# An antibody Fv against Pseudomonas japonica lysozyme

Let's begin with a glutamate. It sits on a helix of our target, a lysozyme from Pseudomonas japonica, carrying a negative charge among leucines and alanines. An antibody approaching this surface meets both kinds of chemistry at once.

Here is the target: MRTSEAGLDLIKRFVGLRVTAYQDVVGVWTIGYGDTTGVRPGMVISASQADAMFRERIKSLEVDLGQLLKVPVNQGQWDALMSFALDLGLRNMGSSTLLRLLNAGNYAGAADQFLHWDRSGGKVVAGLHARRLAEQELFLGAAPSA

And here is the starting Fv: VH: DVQLQESGPSLVKPSQTLSLTCSVTGDSSRVFVLSWIRKFPGNRLEYMGYVTYSGRTIYNPSLKSRISITRDTSKNQYYLDLNSVTTEDTATYYCANGLLHYWGQGTLVTVSA VL: DIVLTQSPATLSVTPGNSVSLSCRASQSVEFFLHWYQQKSHESPRLLIKFADILASGIPSRFSGSGSGTDFTLSINSVETEDFGMYFCQQFYDVPSTFGGGTKLEIK

Structure prediction before any mutation:
Amino acid sequence: MRTSEAGLDLIKRFVGLRVTAYQDVVGVWTIGYGDTTGVRPGMVISASQADAMFRERIKSLEVDLGQLLKVPVNQGQWDALMSFALDLGLRNMGSSTLLRLLNAGNYAGAADQFLHWDRSGGKVVAGLHARRLAEQELFLGAAPSA
Amino acid sequence: DVQLQESGPSLVKPSQTLSLTCSVTGDSSRVFVLSWIRKFPGNRLEYMGYVTYSGRTIYNPSLKSRISITRDTSKNQYYLDLNSVTTEDTATYYCANGLLHYWGQGTLVTVSA
Amino acid sequence: DIVLTQSPATLSVTPGNSVSLSCRASQSVEFFLHWYQQKSHESPRLLIKFADILASGIPSRFSGSGSGTDFTLSINSVETEDFGMYFCQQFYDVPSTFGGGTKLEIK
Repeated sequence: MRTSEAGLDLIKRFVGLRVTAYQDVVGVWTIGYGDTTGVRPGMVISASQADAMFRERIKSLEVDLGQLLKVPVNQGQWDALMSFALDLGLRNMGSSTLLRLLNAGNYAGAADQFLHWDRSGGKVVAGLHARRLAEQELFLGAAPSA
Repeated sequence: DVQLQESGPSLVKPSQTLSLTCSVTGDSSRVFVLSWIRKFPGNRLEYMGYVTYSGRTIYNPSLKSRISITRDTSKNQYYLDLNSVTTEDTATYYCANGLLHYWGQGTLVTVSA
Repeated sequence: DIVLTQSPATLSVTPGNSVSLSCRASQSVEFFLHWYQQKSHESPRLLIKFADILASGIPSRFSGSGSGTDFTLSINSVETEDFGMYFCQQFYDVPSTFGGGTKLEIK
């Protein structure tokens, strides 16, 4: 299943674009929309290079997420799960209560689980909480119809 | 589609507890976070807090000692209790979903002796 | 608390003209900002999600822009039904907060 262009745009906004290499909070050299492969201090890329690198990472994650899911999902659910999995990483996604409930057909329970992943060091993180709320709303299709 | 509607008293005396109900009708499966917002005279909006389907709450710190938001999922109803009200709590009270796509019609509550 | 300052407080416009409304945050809210319209005796209506995404059912003459601390709501060719109050809201940090509003009125 493919992430929609709207879903990709939202994920890019959560991650943000950095065209010059930087170290993340644990010291990992990072560039673009969160890419780490082959990143060196002083590395610079264009916005179009960042997009291409991001889309390759997304294609790989789509395959892996698809292998983790045992139940059907709609486009909004897929986009939300992709955003969530990209942030958590596949190991944490694979062992999450969210995935377990989803694969048991409990879509409501899975939806509630997004808000449980809003902390770092035991404290609610401002932008992270907002991201989880946005991902939950996307998963539920909570926007008005029509 | 989802419909939200506030209900409760329109007049409350100072020092009493303001209690409101939000009833959710239609496709209630789309409401997992229920928020309360109030609008004071003079068009100032205040986000009061929310409750999730599982009962987790987040409250505005300015109200934390006085506010309680609860739910009864079997009735598709959500409740706001605001303790020890003063005339400064006079406002139109709204319920809404988590990212405020759906709003109730609002209910004016006047706090007056 | 993150303070949102909306300007101008009142904006008078002749229908058919275009306008821009400003919302400025006291610190970065990234793109976690919504815009609402509220007409007299009505509930708020979501116009713009995440700074620049048009909400469902909202006319394309509405658009949003900005990120971080500076945000703009634009209305191209204002119609008579557009008069009313406009609010911005951040949900980046707790508590979520609203701007003081801009009243759009007929000139």

Every structure and every effect on binding that follows is computed, and none is measured. Numbering runs sequentially along each chain. Antibody residues carry a VH or VL label, and the rest belong to the target.

Our glutamate is Glu137, beneath CDR-H3. The VL loops cover Arg13, Phe14 and Ala130, while CDR-H2 reaches Asp112 and His129. We compare each design with the baseline, the best so far.

## VH R30D, F32R and L99D with VL F50R

We first put charged swaps into CDR-H1, CDR-H3 and CDR-L2, and predicted binding is greatly reduced. VH Asp30 loses the arginine's hydrogen bond to Gly141. VH Arg32 trades nonpolar contacts for a hydrogen bond to Gln136, VH Asp99 leaves Leu133 and Glu137, and VL Arg50 leaves Arg13 and Ala134.

Charges probably suit these largely nonpolar patches poorly, but the whole pose changes, so we cannot blame any one swap. We keep the starting design.

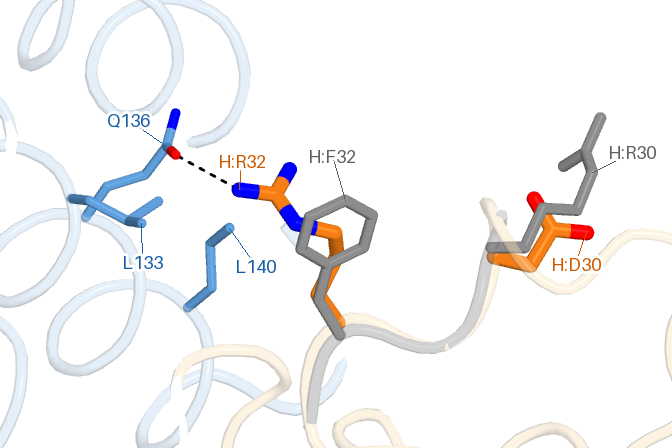
VH F32R and R30D near target Leu133, Gln136 and Leu140, with the old binder laid onto the new pose, old side chains gray, new ones orange and target residues blue. Here and below, any dashes link polar atoms that lie close in one sampled model; the text counts only contacts that most of the models share.

## VL V94L

With V94L in CDR-L3, the design ranks higher. The valine makes no lasting contact, whereas leucine, a carbon longer, rests against His129. That extra reach is the likely benefit. Elsewhere, VH Leu99 picks up Ala134, and VL Ser56 loses a hydrogen bond to Ala146. This becomes our baseline.

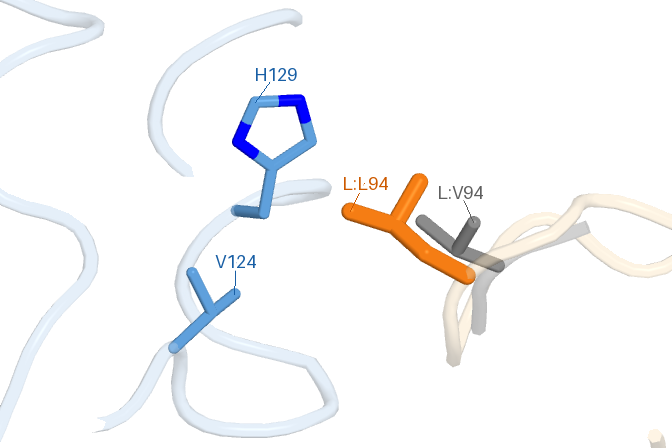
VL V94L beside target Val124 and His129.

## VH F32A

Now we cut a CDR-H1 phenylalanine down to alanine, and predicted binding is improved. The ring lies against Ala108, Ala111 and Leu140, while the methyl group meets Gln136 instead. Why would giving up hydrophobic contact help? Perhaps the ring crowds this spot, though the contacts alone don't settle it. We carry VH Ala32 forward.

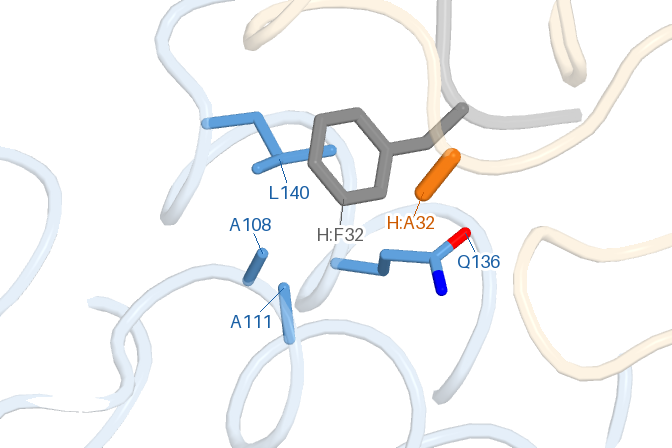
VH F32A with target Ala108, Ala111, Gln136 and Leu140.

## VH R30E

Reversing a charge in the same loop gives a poorer predicted binder. VH Arg30 hydrogen-bonds to the backbone of Gly141, while glutamate merely leans on Ala142. Arginine can donate a hydrogen bond to a carbonyl and glutamate cannot, which plausibly explains the loss. The arginine stays.

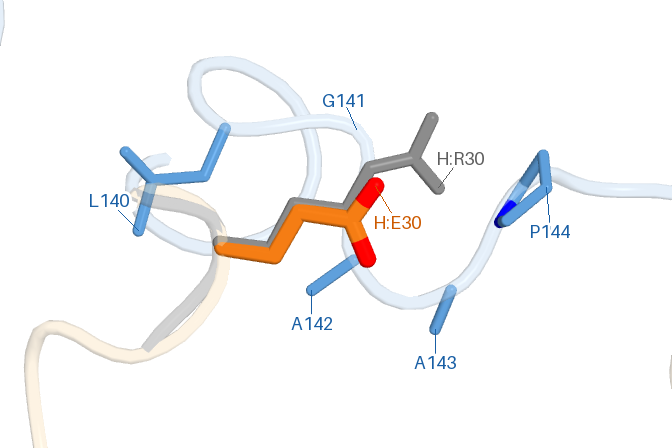
VH R30E alongside the target stretch from Leu140 to Pro144.

## VH Y50F and R56N with VL F32M and S56T

This design, altered in CDR-H2, CDR-L1 and CDR-L2, ranks far lower. VH Phe50 still touches His129 but lacks the hydroxyl that bonds to it. VH Asn56 loses the arginine's hydrogen bond to the Leu115 backbone and only grazes His116. VL Met32 keeps Phe14 and Ala130, while VL Thr56 lets go of Pro144. The lost hydrogen bonds are reasonable suspects, although neither is tested alone. We keep none of these swaps.

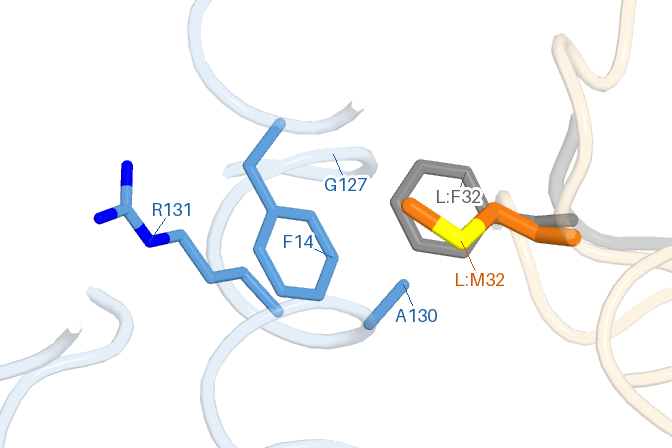
VL F32M among target Phe14, Gly127, Ala130 and Arg131.

## VL F31I

Swap this CDR-L1 ring for isoleucine, and predicted binding is essentially unchanged. Both side chains lie against Arg13 and Phe14, suggesting that nonpolar bulk serves here whether or not it is aromatic. The baseline retains phenylalanine.

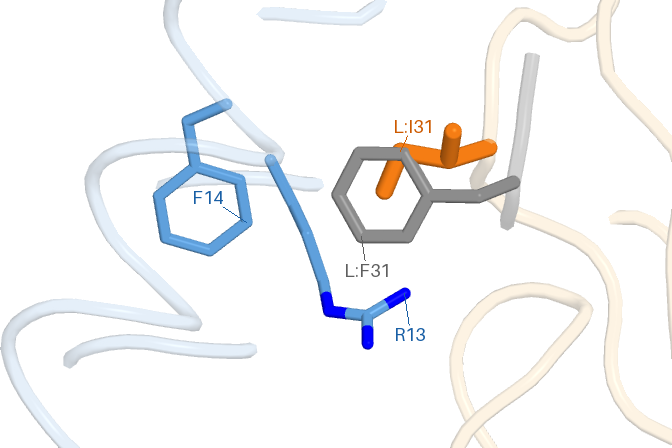
VL F31I against target Arg13 and Phe14.

## VH G98Y

Tyrosine in place of a CDR-H3 glycine reduces predicted binding. The ring reaches Leu133, but the glycine's backbone hydrogen bond to Glu137 disappears, as does the bond from VH Asn97 to that glutamate. Glycine may permit a loop shape that satisfies Glu137, so the added contact seems a poor trade. We stay with glycine.

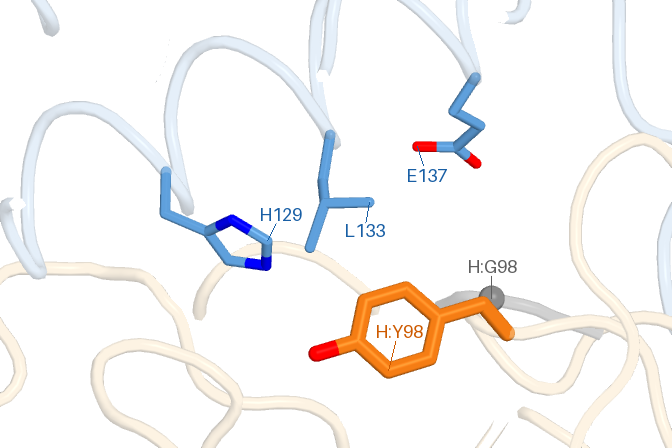
VH G98Y near target His129, Leu133 and Glu137.

## VH L99V

Next door we try L99V, and the result is a much poorer predicted binder. Leucine spans Leu133, Ala134 and Glu137, with a backbone hydrogen bond to the last. Valine keeps only its contact with Glu137, without that bond. Farther away, VH Ala32 gains Leu140, but VH Arg30 and VH Ser54 lose hydrogen bonds to Gly141 and Asp112.

A shorter side chain, branched close to the backbone, apparently seats the whole VH domain differently. Leucine remains.

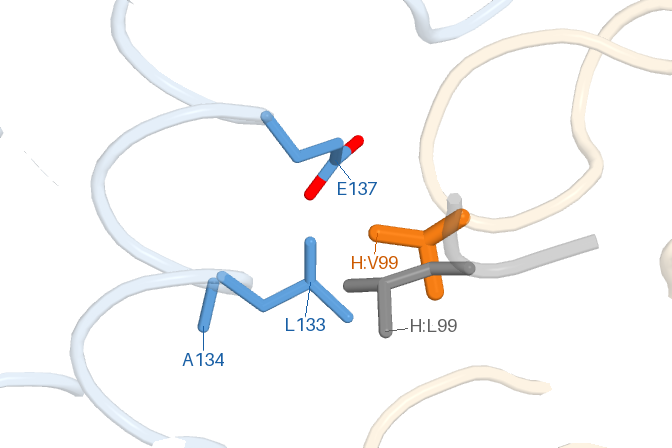
VH L99V over target Leu133, Ala134 and Glu137.

## VH Y53F and L100K with VL D52Y and S56T

These swaps span CDR-H2, CDR-H3 and CDR-L2, and predicted binding is sharply reduced. VH Phe53 meets Ala108, where tyrosine only brushes Asp112. VH Lys100, like the leucine, finds no stable partner, and VL Thr56 again loses Pro144.

Notice Arg13. Its salt bridge with VL Asp52 gives way to a hydrogen bond and contact with tyrosine, and its bond to the VL Phe50 backbone vanishes. That may be the main cost, but the swaps are not separated. The baseline stands.

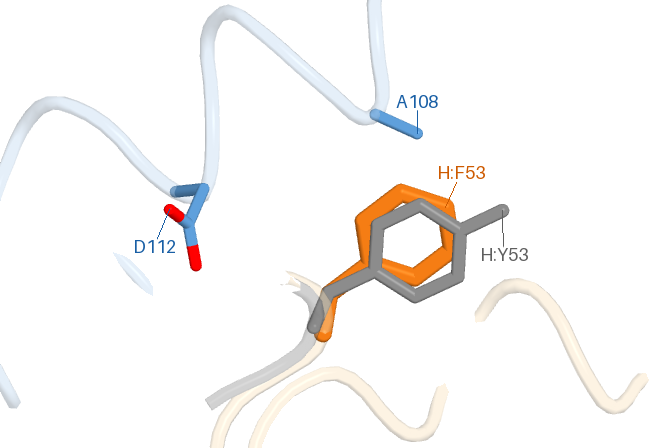
VH Y53F beside target Ala108 and Asp112.

## VH Y53L and H101E with VL Y92F and S96A

Changing CDR-H2, CDR-H3 and CDR-L3 together yields a better predicted binder. VH Leu53 settles against Ala108 and Asp112 and bonds to the latter through its backbone, while VH Ser54 loses its own backbone bond there. VL Phe92 preserves the tyrosine's contacts with Ala126 and Gly127, including a bond between backbones. VL position 96 stays clear of the target.

VH Glu101 looks unhelpful, giving up Ala143 and Pro144 and placing a negative charge near Glu137. The leucine's closer fit might outweigh that, but we can credit only the set. All four enter the baseline.

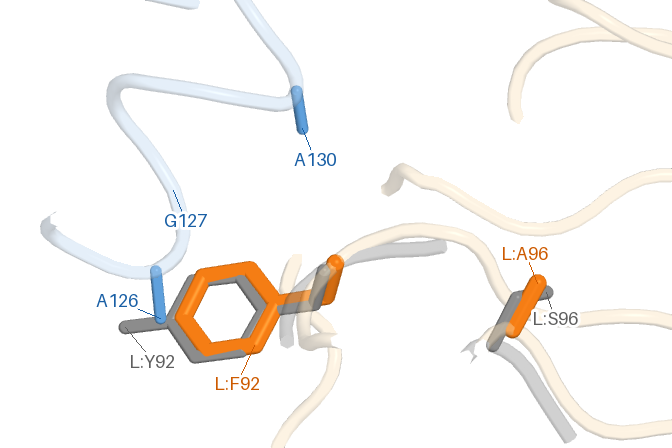
VL Y92F and S96A with target Ala126, Gly127 and Ala130.

## VH V33S with VL F32V, F91V and D93Y

Here we edit CDR-H1, CDR-L1 and CDR-L3, and the design ranks much lower. VL Val32 keeps Ala130 but loses Phe14, and VL Val91 hardly reaches Ala130. VL Tyr93 meets Ala126 just as aspartate does, and VH position 33 remains marginal.

VH Ser54 gains hydrogen bonds, but those from VH Tyr50 to His129 and VH Asn97 to Glu137 are lost. Shrinking the rings probably leaves the surface around Ala130 underfilled, though we cannot isolate that effect. We set this design aside.

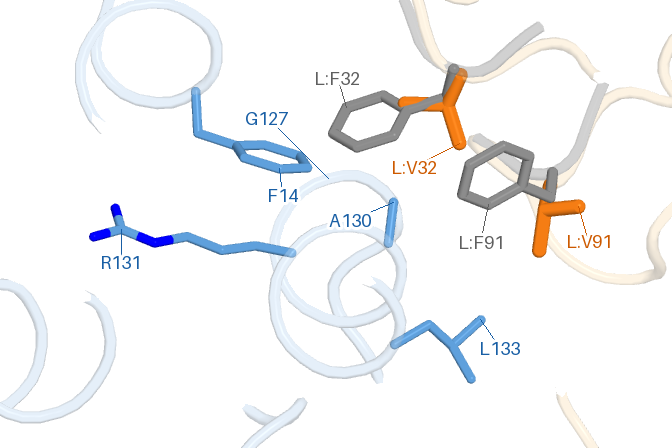
VL F32V and F91V near target Phe14, Gly127, Ala130, Arg131 and Leu133.

## VH L53D with VL F31Y, F32Q and L94E

More polar side chains go into CDR-H2, CDR-L1 and CDR-L3, and predicted binding is heavily reduced. The Fv cannot be placed reliably, so we have no new contacts to read. In the baseline, these positions cover Ala108, Asp112, Arg13, Phe14, Ala130 and His129. Losing hydrophobic cover and putting an acid beside Asp112 could both contribute. The baseline is unaltered.

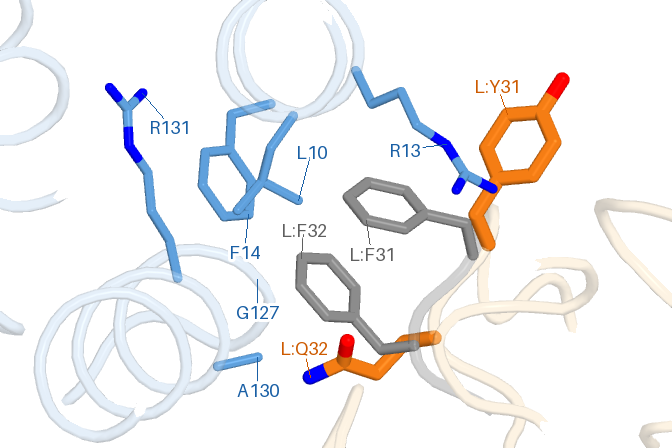
VL F32Q and F31Y, with the variant laid onto the earlier design's pose, near target Leu10, Arg13, Phe14, Gly127, Ala130 and Arg131.

## VL L94G

Removing this CDR-L3 side chain makes a poorer predicted binder. Glycine, like the original valine, has no lasting contact with the target. Both comparisons suggest that reaching His129 matters, and we keep leucine.

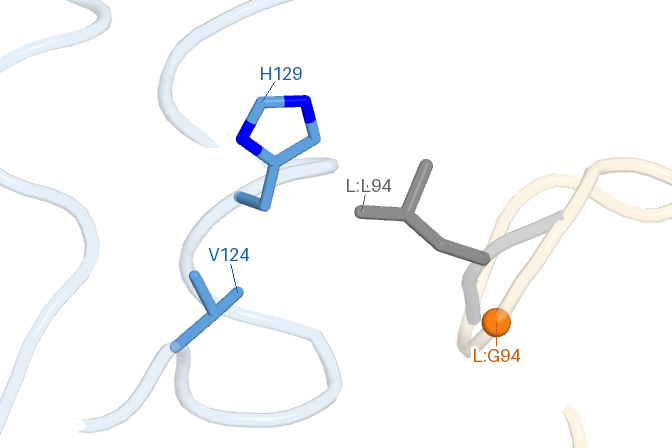
VL L94G beside target Val124 and His129.

## VH A32F, L53Y and E101V with VL F92Y

We restore three original aromatics and put valine in CDR-H3, and the design ranks lower. VH Phe32 returns to Ala108, Ala111 and Leu140. VH Tyr53 touches Ala108 and Asp112 but lacks the leucine's backbone bond. VL Tyr92 keeps the same partners, and VH Val101 removes the charge near Glu137 without making a contact.

The result agrees with the earlier preference for VH Ala32, although the other swaps may contribute. None is adopted.

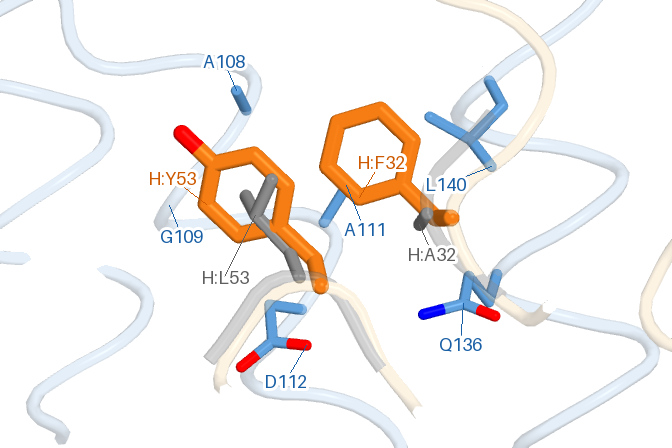
VH A32F and L53Y with target Ala108, Gly109, Ala111, Asp112, Gln136 and Leu140.

## VL A51V

A51V in CDR-L2 leaves predicted binding about the same. Alanine and valine both just skim Arg13, so the added carbons seem to find little to do. Alanine stays.

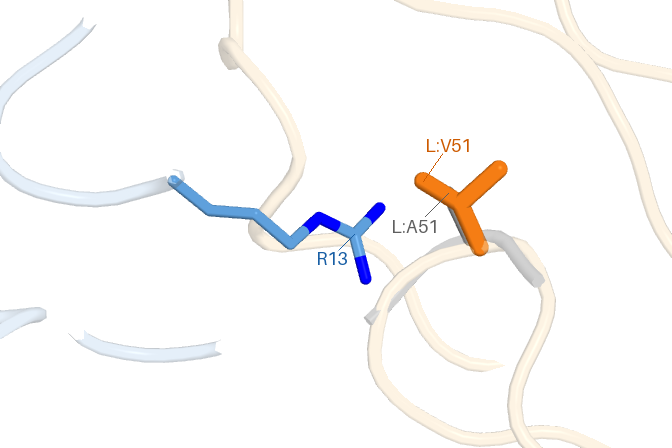
VL A51V next to target Arg13.

## What this target wants

Our best design carries VH F32A, Y53L and H101E with VL Y92F, V94L and S96A. It ranks far higher than the start, and its interface is predicted with confidence.

Here is its sequence: VH: DVQLQESGPSLVKPSQTLSLTCSVTGDSSRVAVLSWIRKFPGNRLEYMGYVTLSGRTIYNPSLKSRISITRDTSKNQYYLDLNSVTTEDTATYYCANGLLEYWGQGTLVTVSA VL: DIVLTQSPATLSVTPGNSVSLSCRASQSVEFFLHWYQQKSHESPRLLIKFADILASGIPSRFSGSGSGTDFTLSINSVETEDFGMYFCQQFFDLPATFGGGTKLEIK

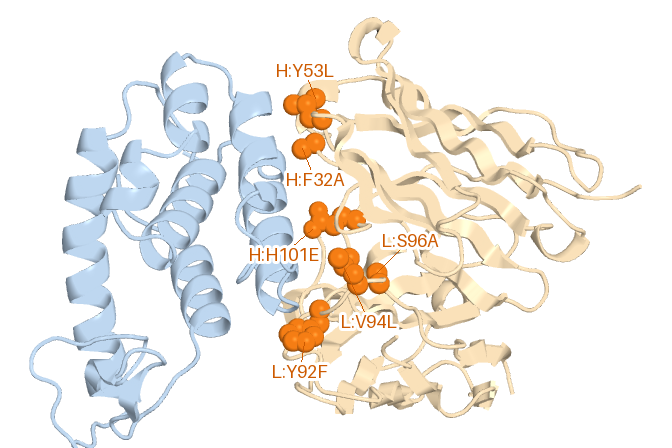
The whole final complex, with the target pale blue, the binder pale orange and side chains that differ from the start as orange spheres.

The predictions favor nonpolar side chains with enough reach: leucine at VH 99 across Leu133, Ala134 and Glu137, and leucine at VL 94 against His129. They also favor small residues in particular places, alanine at VH 32 and glycine at VH 98, along with the hydrogen-bond donor VH Arg30 facing the Gly141 backbone. VL 31 accepts phenylalanine or isoleucine.

Grouped swaps give less certain support to the rings at VL 32 and 91 around Phe14 and Ala130, to VH Leu53 beside Asp112, to VH Tyr50 bonding with His129, and to VL Asp52 pairing with Arg13.

The predictions argue against shortening the leucines at VH 99 and VL 94, putting rings at VH 32 or 98, making VH 30 acidic, or scattering charges over the nonpolar contacts. And they favor keeping hydrogen-bond partners, such as VH Asn97, within reach of the glutamate where we began.